The starting design is a helical minibinder of 83 residues, set against a Nocardia deazaflavin-dependent oxidoreductase of the nitroreductase family.

Target sequence: MRAYRWSKGRVGGRLVGCPDARILLLDHVGAKSGVRRTSPLVYIEDGDMVAVAASKAGQPNHPAWFHNLTARPDTTIQLGPETRPVRARVASDAERERLWPKLVAVFPDFEFYQQQAGDRTIPVVILDRR

Starting design: HIDYDNLTPEQLEIVLEGMLMFFFLVSQKYEAEEIVRNEKIREVIEFFERIIEKHEEENKDNPDVILVIRLLKEYFDVYKEEQ

This is the structural model for those sequences.
């Protein structure tokens, strides 16, 4: 079985001490430039939900991909061998309360990033299958 | 201690996943404009390119490897200073 080693969550984390971290690839279009880009993001699954954090390492501004998805929420992600059409939305406060601890569990630096962000609450973005 | 010239298929997958994690970490800290100007990041990218050049042909029939290599090359192009 030529399996899904990449798709089984063996995503980069072993080399940086985060063995549970999994990376999806997010397609997005530059809001000003129109240029197509692909960003690697740590993600978690919660039931059918896929969630990522707009952390930008705790900097005061959201990352460019967050703004790009606000402008064009219909896009594509790569989850191992699967290319999946998705629609992005910002998690509600209740959803964030549930999902943020799961993101921290797979990549603990998110907790540090939230502390560094000060007054900026790092958004959680849900990527709904469409 | 990893011999990047002689990676097994399993080791190559781990190394490629580490390259994706590197770009995730860099993208968390920097925007593309800043990355292009960062000489140390460019040196790491050049190192990654050499590893990929060494292993790409012999792995061309492995869809997991080729998918990741293709996506990494897109990042190399975005983050390199163009002349």
């Amino acid at each position: 079985m030529r399996a899904y080693r990449w798709s089984k969550g063996r995503v980069g984390g072993r080399l940086v001490g985060c063995p549970d971290a999994r990376i999806l690839l997010l397609d997005h279009v530059g809001a000003k430039s129109g240029v197509r880009r692909t960003s690697p993001l740590v993600y978690i699954e919660d039931g059918d939900m896929v969630a990522v954090a707009a952390s930008k390492a705790g900097q005061p501004n959201h990352p460019a991909w967050f703004h790009n998805l606000t402008a064009r929420p219909d896009t594509t992600i790569q989850l191992g061998p699967e290319t999946r059409p998705v629609r992005a939305r910002v998690a509600s406060d209740a959803e964030r309360e549930r999902l943020w601890p799961k993101l921290v569990a797979v990549f603990p630096d998110f907790e540090f990033y939230q502390q560094q962000a000060g007054d900026r609450t790092i958004p959680v973005v849900i990527l709904d299958r469409r | 201690h990893i011999d990047y010239d002689n990676l097994t298929p399993e080791q190559l997958e781990i190394v490629l996943e580490g390259m994706l994690m590197f770009f995730f970490l860099v993208s968390q800290k920097y925007e593309a404009e800043e990355i292009v100007r960062n000489e140390k990041i460019r040196e790491v990218i050049e190192f990654f390119e050499r590893i990929i050049e060494k292993h790409e042909e012999e792995n061309k029939d492995n869809p997991d490897v080729i998918l990741v290599i293709r996506l990494l090359k897109e990042y190399f192009d975005v983050y390199k200073e163009e002349q």

Every structure and every effect on binding described here is computed, not measured.

The binder leans mainly on helix 1. Its Ile14, Glu17 and Leu20 rest against target Leu15, Val11 and Trp6 respectively, Met21 lies on target Gly12, Val16 and Ile23, and Phe24 sits in a hydrophobic pocket. Further along, binder Gln28, Lys29 and Glu31 make polar contacts with the target loop running from Ser55 to Gln59. From helix 4, Val68 meets target Trp6, Leu71 meets target Leu25, and Tyr75 covers target Thr38 and Pro40.

In the presence of Phe24Leu, predicted binding to the target appears diminished. The phenylalanine ring reaches from helix 1 in among target Ile23, Pro40, Leu41, Val42, Phe107 and Phe110, and with leucine there the binder cannot be placed reliably. Leucine is also hydrophobic, so the pocket probably needs the size or flat shape of the ring.

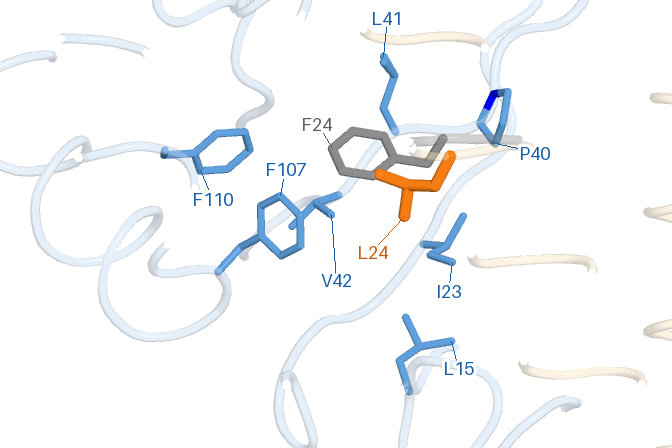
Phe24Leu, with the old side chain in gray, the new one in orange, and target residues including Ile23, Val42, Phe107 and Phe110 in blue. Throughout, dashed lines are the polar contacts of just the one model drawn; the discussion ignores those that don't recur across predictions.

I'd call Ile14Thr neutral for predicted binding. Isoleucine on helix 1 touches target Leu15, while the smaller, more polar threonine keeps no lasting contact. That bit of packing seems dispensable, and the starting design remains the best so far.

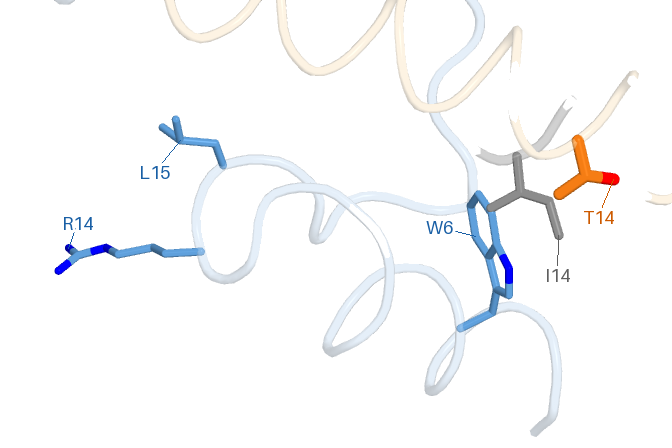
Ile14Thr beside target Trp6, Arg14 and Leu15.

Phe24Gly seems to hurt modelled binding. Glycine leaves nothing to fill the pocket between target Ile23, Val42 and Phe107, and the binder has no well-defined placement. It may also loosen helix 1, but the loss of the ring would explain both this result and the one with leucine.

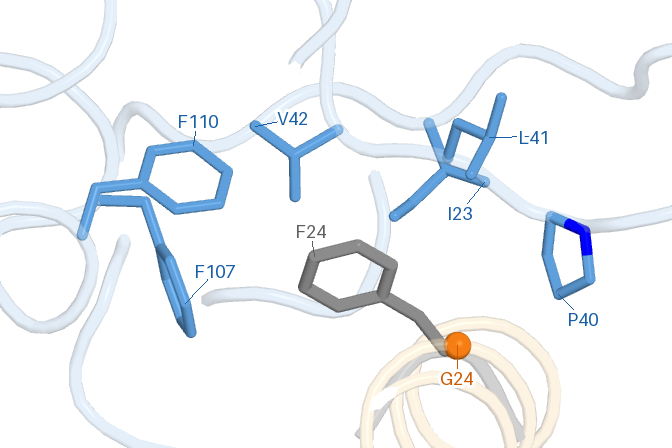
Phe24Gly laid onto the earlier design's pose, among target Ile23, Pro40, Leu41, Val42, Phe107 and Phe110.

Where Tyr75Ala is made, the binder's predicted affinity climbs. The tyrosine on helix 4 lies against target Thr38 and Pro40, whereas alanine makes no consistent contact. The new interactions appear on helix 1, where Glu13 and Glu17 form salt bridges with target Arg14. Removing the bulky ring may let the binder settle more comfortably as a whole. This becomes the best design so far, and Ala75 is carried forward.

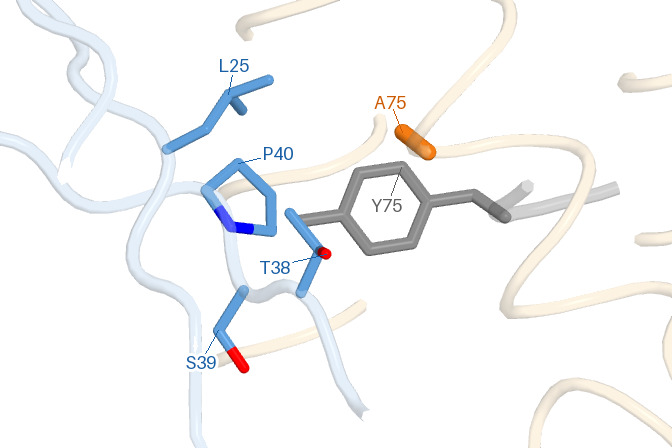
Tyr75Ala next to target Leu25, Thr38, Ser39 and Pro40.

The computed effect of Glu17Trp on binding is detrimental. In the best design so far, this helix 1 glutamate lies against target Val11 and Gly12 and pairs with Arg14. Tryptophan only grazes target Ile23, and binder Glu13 and Ile14 lose their hold on target Arg14 and Leu15. The large indole probably fits poorly beside this loop.

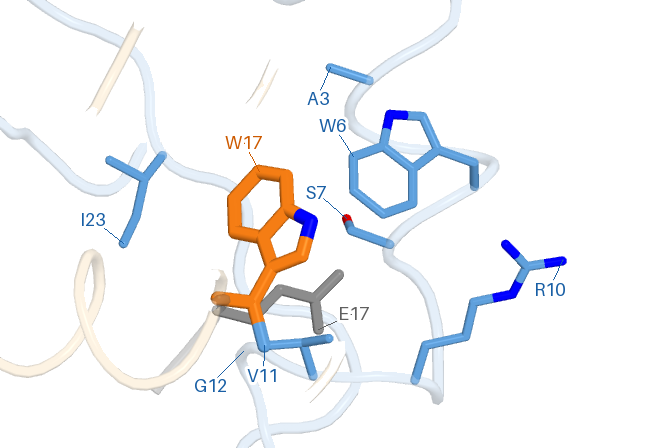
Glu17Trp with target Trp6, Arg10, Val11, Gly12 and Ile23.

With Gln28Lys, predicted binding appears greatly diminished. Near the end of helix 1, glutamine hydrogen-bonds to target Ser55 and nestles against Ala57, with which it also shares a backbone hydrogen bond. The lysine design finds no dependable binding position. An amide can both donate and accept hydrogen bonds, and a longer, charged side chain that only donates is likely a poor substitute.

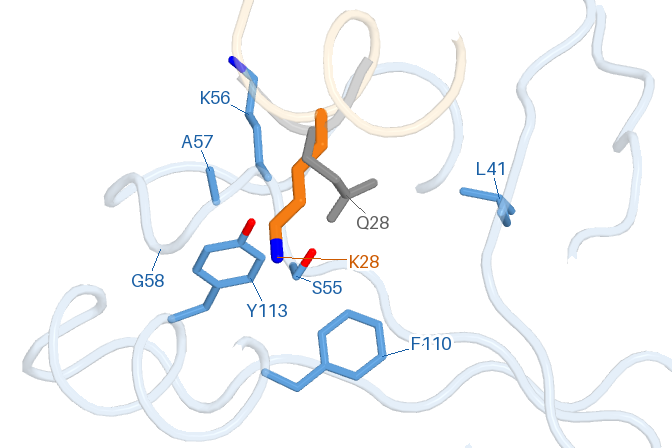
Gln28Lys laid onto the earlier design's pose, near target Ser55, Lys56, Ala57 and Tyr113.

I'd call Glu33Gly a heavy loser for predicted binding. In the best design so far, Glu33 on helix 2 forms a salt bridge with target Arg37, and with glycine the binder's placement becomes uncertain. The lost charge pair, a destabilized helix or both could be responsible.

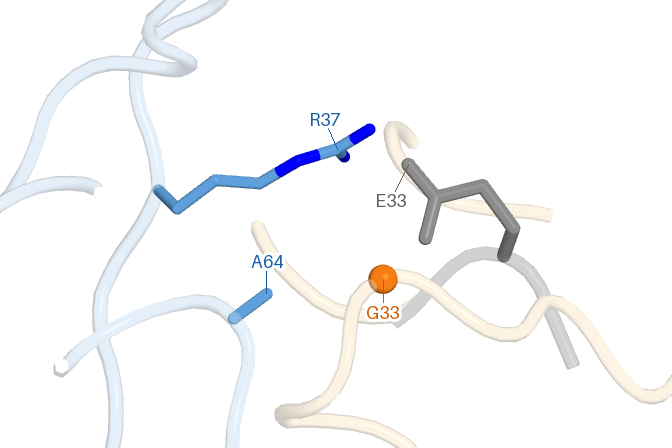
Glu33Gly laid onto the earlier design's pose, with target Arg37 and Ala64.

Ser27Glu seems to hurt binding in the prediction. The small serine on helix 1 fits against target Pro40. Glutamate instead hydrogen-bonds to target Ser39, and the binder shifts, bonding to target Lys56 through the backbone of residues 27 and 30. Meanwhile binder Glu13 and Glu17 lose their salt bridges to target Arg14. Making room for the longer side chain apparently costs more than the new bonds return.

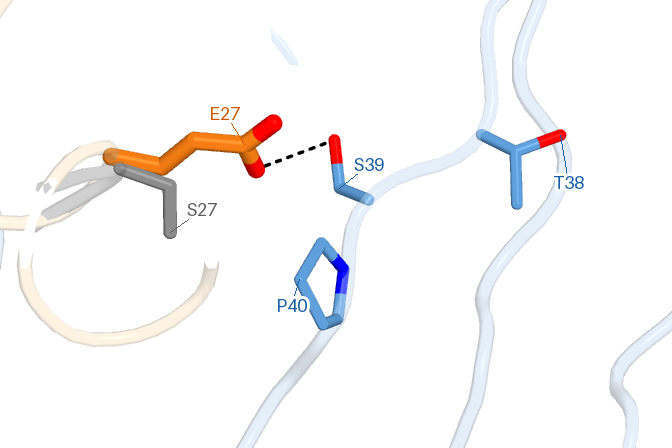
Ser27Glu beside target Thr38, Ser39 and Pro40.

Where Pro63Tyr is made, expected affinity slips. The proline, early in helix 4, has no stable target contact in the best design so far. Tyrosine reaches target Pro81, but binder Glu13 lets go of target Arg14, and binder Met21 moves from target Gly13 to Gly12. Proline often suits the first turn of a helix, so its shape may be worth more than the added contact.

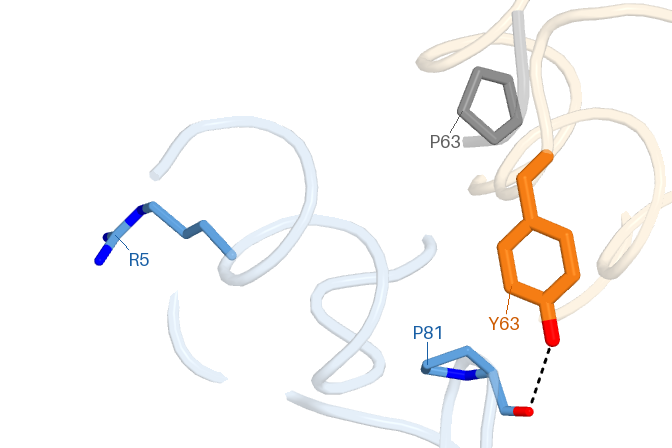
Pro63Tyr with target Arg5 and Pro81.

The predicted effect of Lys60Pro on binding is strongly favorable. Position 60 lies in the loop before helix 4, and neither lysine nor proline steadily touches the target. The binder nevertheless changes position. Its Glu17 now rests against target Arg14 and Val16 and makes a backbone hydrogen bond with Val16, while its Glu13 and Ile14 give up target Arg14 and Leu15. Proline may stiffen the loop in a shape that favors this seating, though the contacts do not establish the cause. The design with Tyr75Ala/Lys60Pro is now the best so far.

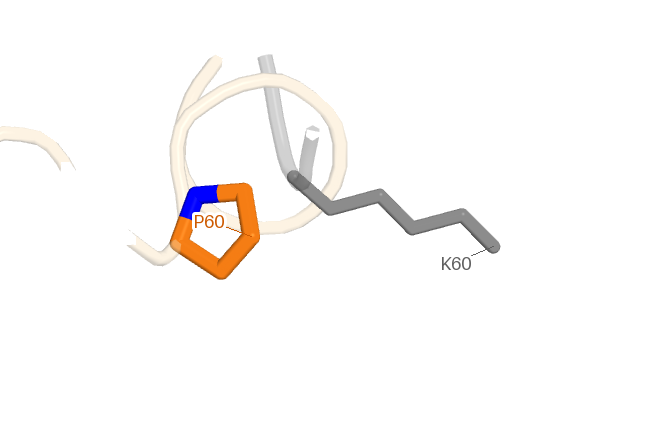
Lys60Pro, with no target residue close enough to be drawn.

In the presence of Leu67Ile, modelled binding appears unaffected. Both side chains reach from helix 4 to target Leu25. Isoleucine trades target Gln78 for Gly80, and binder Ile66 loses touch with target Pro81. Either aliphatic shape seems to serve, and leucine stays.

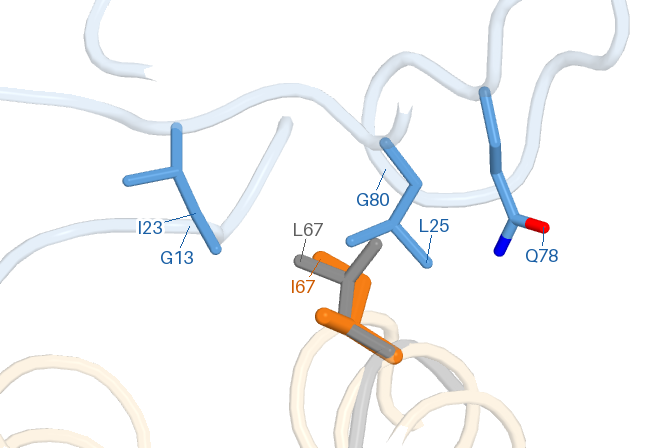
Leu67Ile among target Ile23, Leu25, Gln78 and Gly80.

I'd call Asp64Ser neutral for computed binding. The aspartate on helix 4 forms a salt bridge with target Arg10 and a hydrogen bond to the backbone of target Gly13. Serine keeps only the hydrogen bond, with some reshuffling of the packing along helix 1. The charge pair looks expendable, although that reshuffling could be compensating for it.

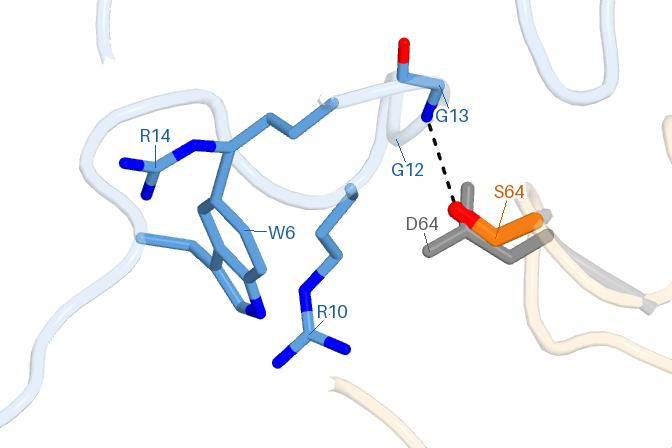
Asp64Ser near target Trp6, Arg10 and Gly13.

Asp64Asn seems not to matter for predicted binding. Asparagine likewise holds the backbone of target Gly13 and drops the salt bridge to Arg10, this time with no changes elsewhere. Together these designs suggest that a small hydrogen-bonding residue is enough. Neither replacement is kept.

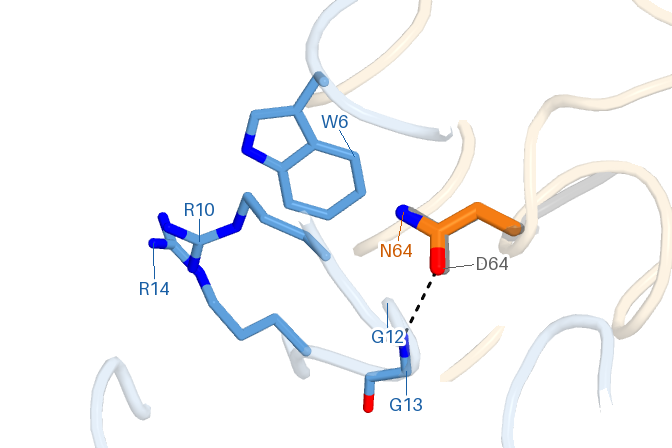
Asp64Asn near target Arg10, Gly12, Gly13 and Arg14.

Where Glu17Lys is made, predicted affinity is preserved. Lysine gives up the glutamate's contacts with target Arg14 and Val16, including the backbone hydrogen bond, and the binder moves. Its Leu20 leaves target Gly13 and its Met21 leaves target Leu15 and Val16, while its Phe24 and Leu25 gain target Phe110 and Phe107 respectively. The added hydrophobic packing may offset the losses, a compensation not seen with tryptophan in the earlier pose. Glu17 stays.

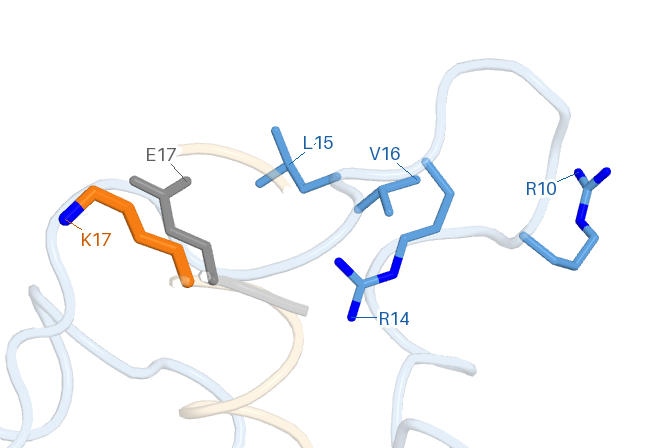
Glu17Lys beside target Arg10, Arg14, Leu15 and Val16.

The computed effect of Leu25Ile on binding is neutral. This binder position on helix 1 only brushes target Phe107 and Tyr113 with either side chain, so moving the branch point probably has little to disturb. The replacement is not carried forward.

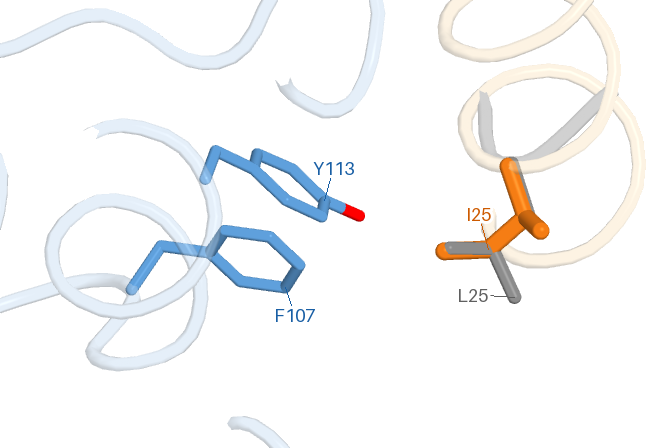
Binder Leu25Ile with target Phe107 and Tyr113.

With Glu81Gln, predicted binding appears unchanged. Near the end of helix 4, the salt bridge to target Arg37 becomes a hydrogen bond to the same residue. A neutral polar partner seems sufficient here, and the best design so far keeps its glutamate.

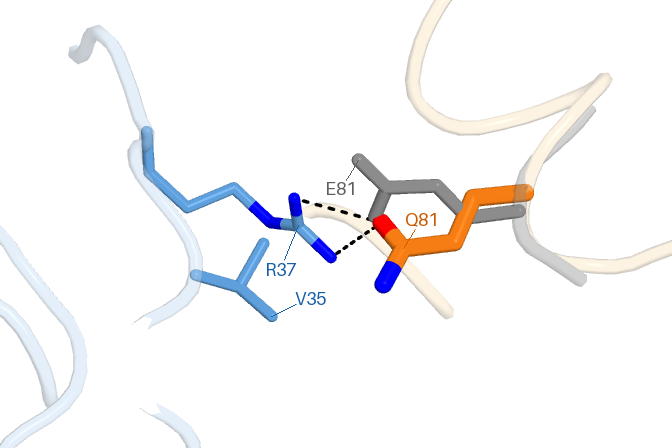
Glu81Gln next to target Val35 and Arg37.

I'd call Pro63Lys a loser for predicted binding, by a wide margin. In the pose that came with Lys60Pro, binder Pro63 is tucked against target Val11, Gly12 and Gly80. Lysine holds none of these, the binder shifts, and its Glu17 comes away from target Arg14 and Val16. A new contact between binder Val78 and target Thr38 does not make up the difference. As with tyrosine, losing a compact, rigid residue early in helix 4 is a plausible cause, now compounded by lost packing.

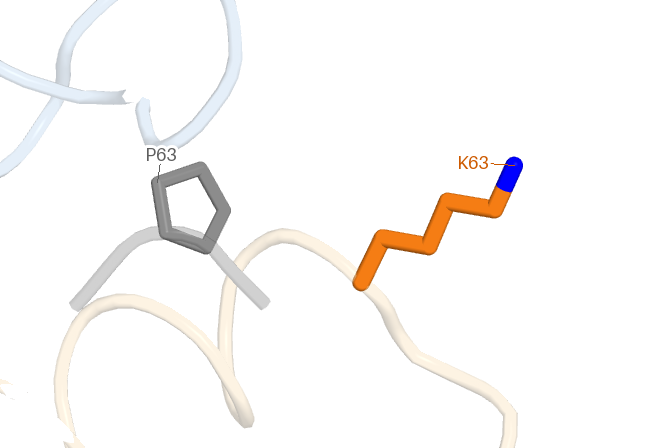
Pro63Lys, with the old binder laid onto the new pose and no target residue close enough to be drawn.

Leu20Gln seems not to matter for modelled binding. Glutamine lies against target Gly13 and Ile23 just as the helix 1 leucine does. Its methylene groups can presumably supply similar packing despite the polar tip, and the replacement is not kept.

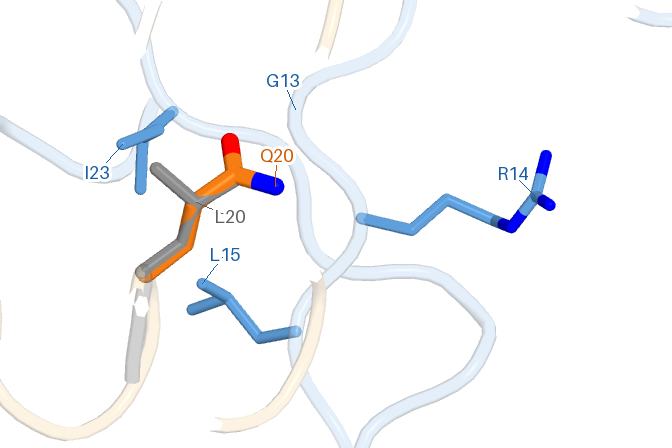
Leu20Gln with target Gly13, Arg14, Leu15 and Ile23.

The best design overall is Lys60Pro/Tyr75Ala. It is predicted to bind far better than the starting design, and its interface is modelled with confidence.

Final design: HIDYDNLTPEQLEIVLEGMLMFFFLVSQKYEAEEIVRNEKIREVIEFFERIIEKHEEENPDNPDVILVIRLLKEAFDVYKEEQ

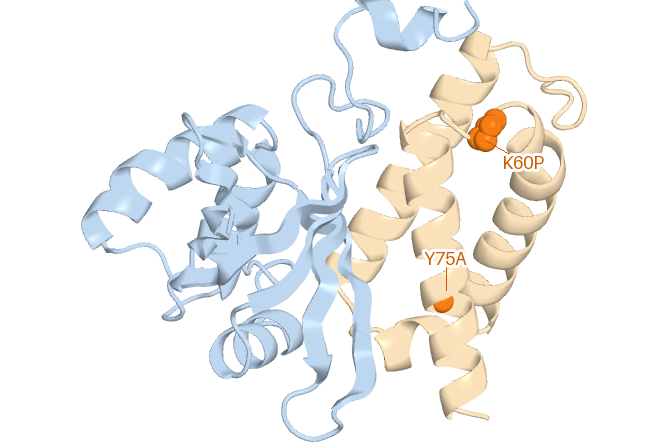
The whole final complex, with the target in pale blue, the binder in pale orange, and the side chains changed by Lys60Pro/Tyr75Ala as orange spheres.

For this target, the predictions favor a binder anchored by helix 1, with an aromatic ring at position 24 in the pocket around target Ile23, Leu41, Val42 and Phe107. They also favor a small residue at 27 against target Pro40, glutamine at 28 for target Ser55 and Ala57, and, on helix 2, glutamate at 33 facing target Arg37. Helix 4 runs across target Leu25, Thr38 and Gln78, and does best with proline at 63, leucine or isoleucine at 67, alanine in place of tyrosine at 75, and proline at 60 in the preceding loop. Neither Pro60 nor Ala75 steadily touches the target, so positions that may govern how the binder seats deserve as much attention as those in contact.

The predictions leave some freedom at binder positions 14, 20 and 25, accept neutral polar residues at 64 and 81, and tolerate lysine at 17. They argue against shrinking Phe24, putting lysine at 28 or glycine at 33, replacing Pro63, and introducing tryptophan at 17 or glutamate at 27, where a larger side chain comes at the cost of contacts elsewhere.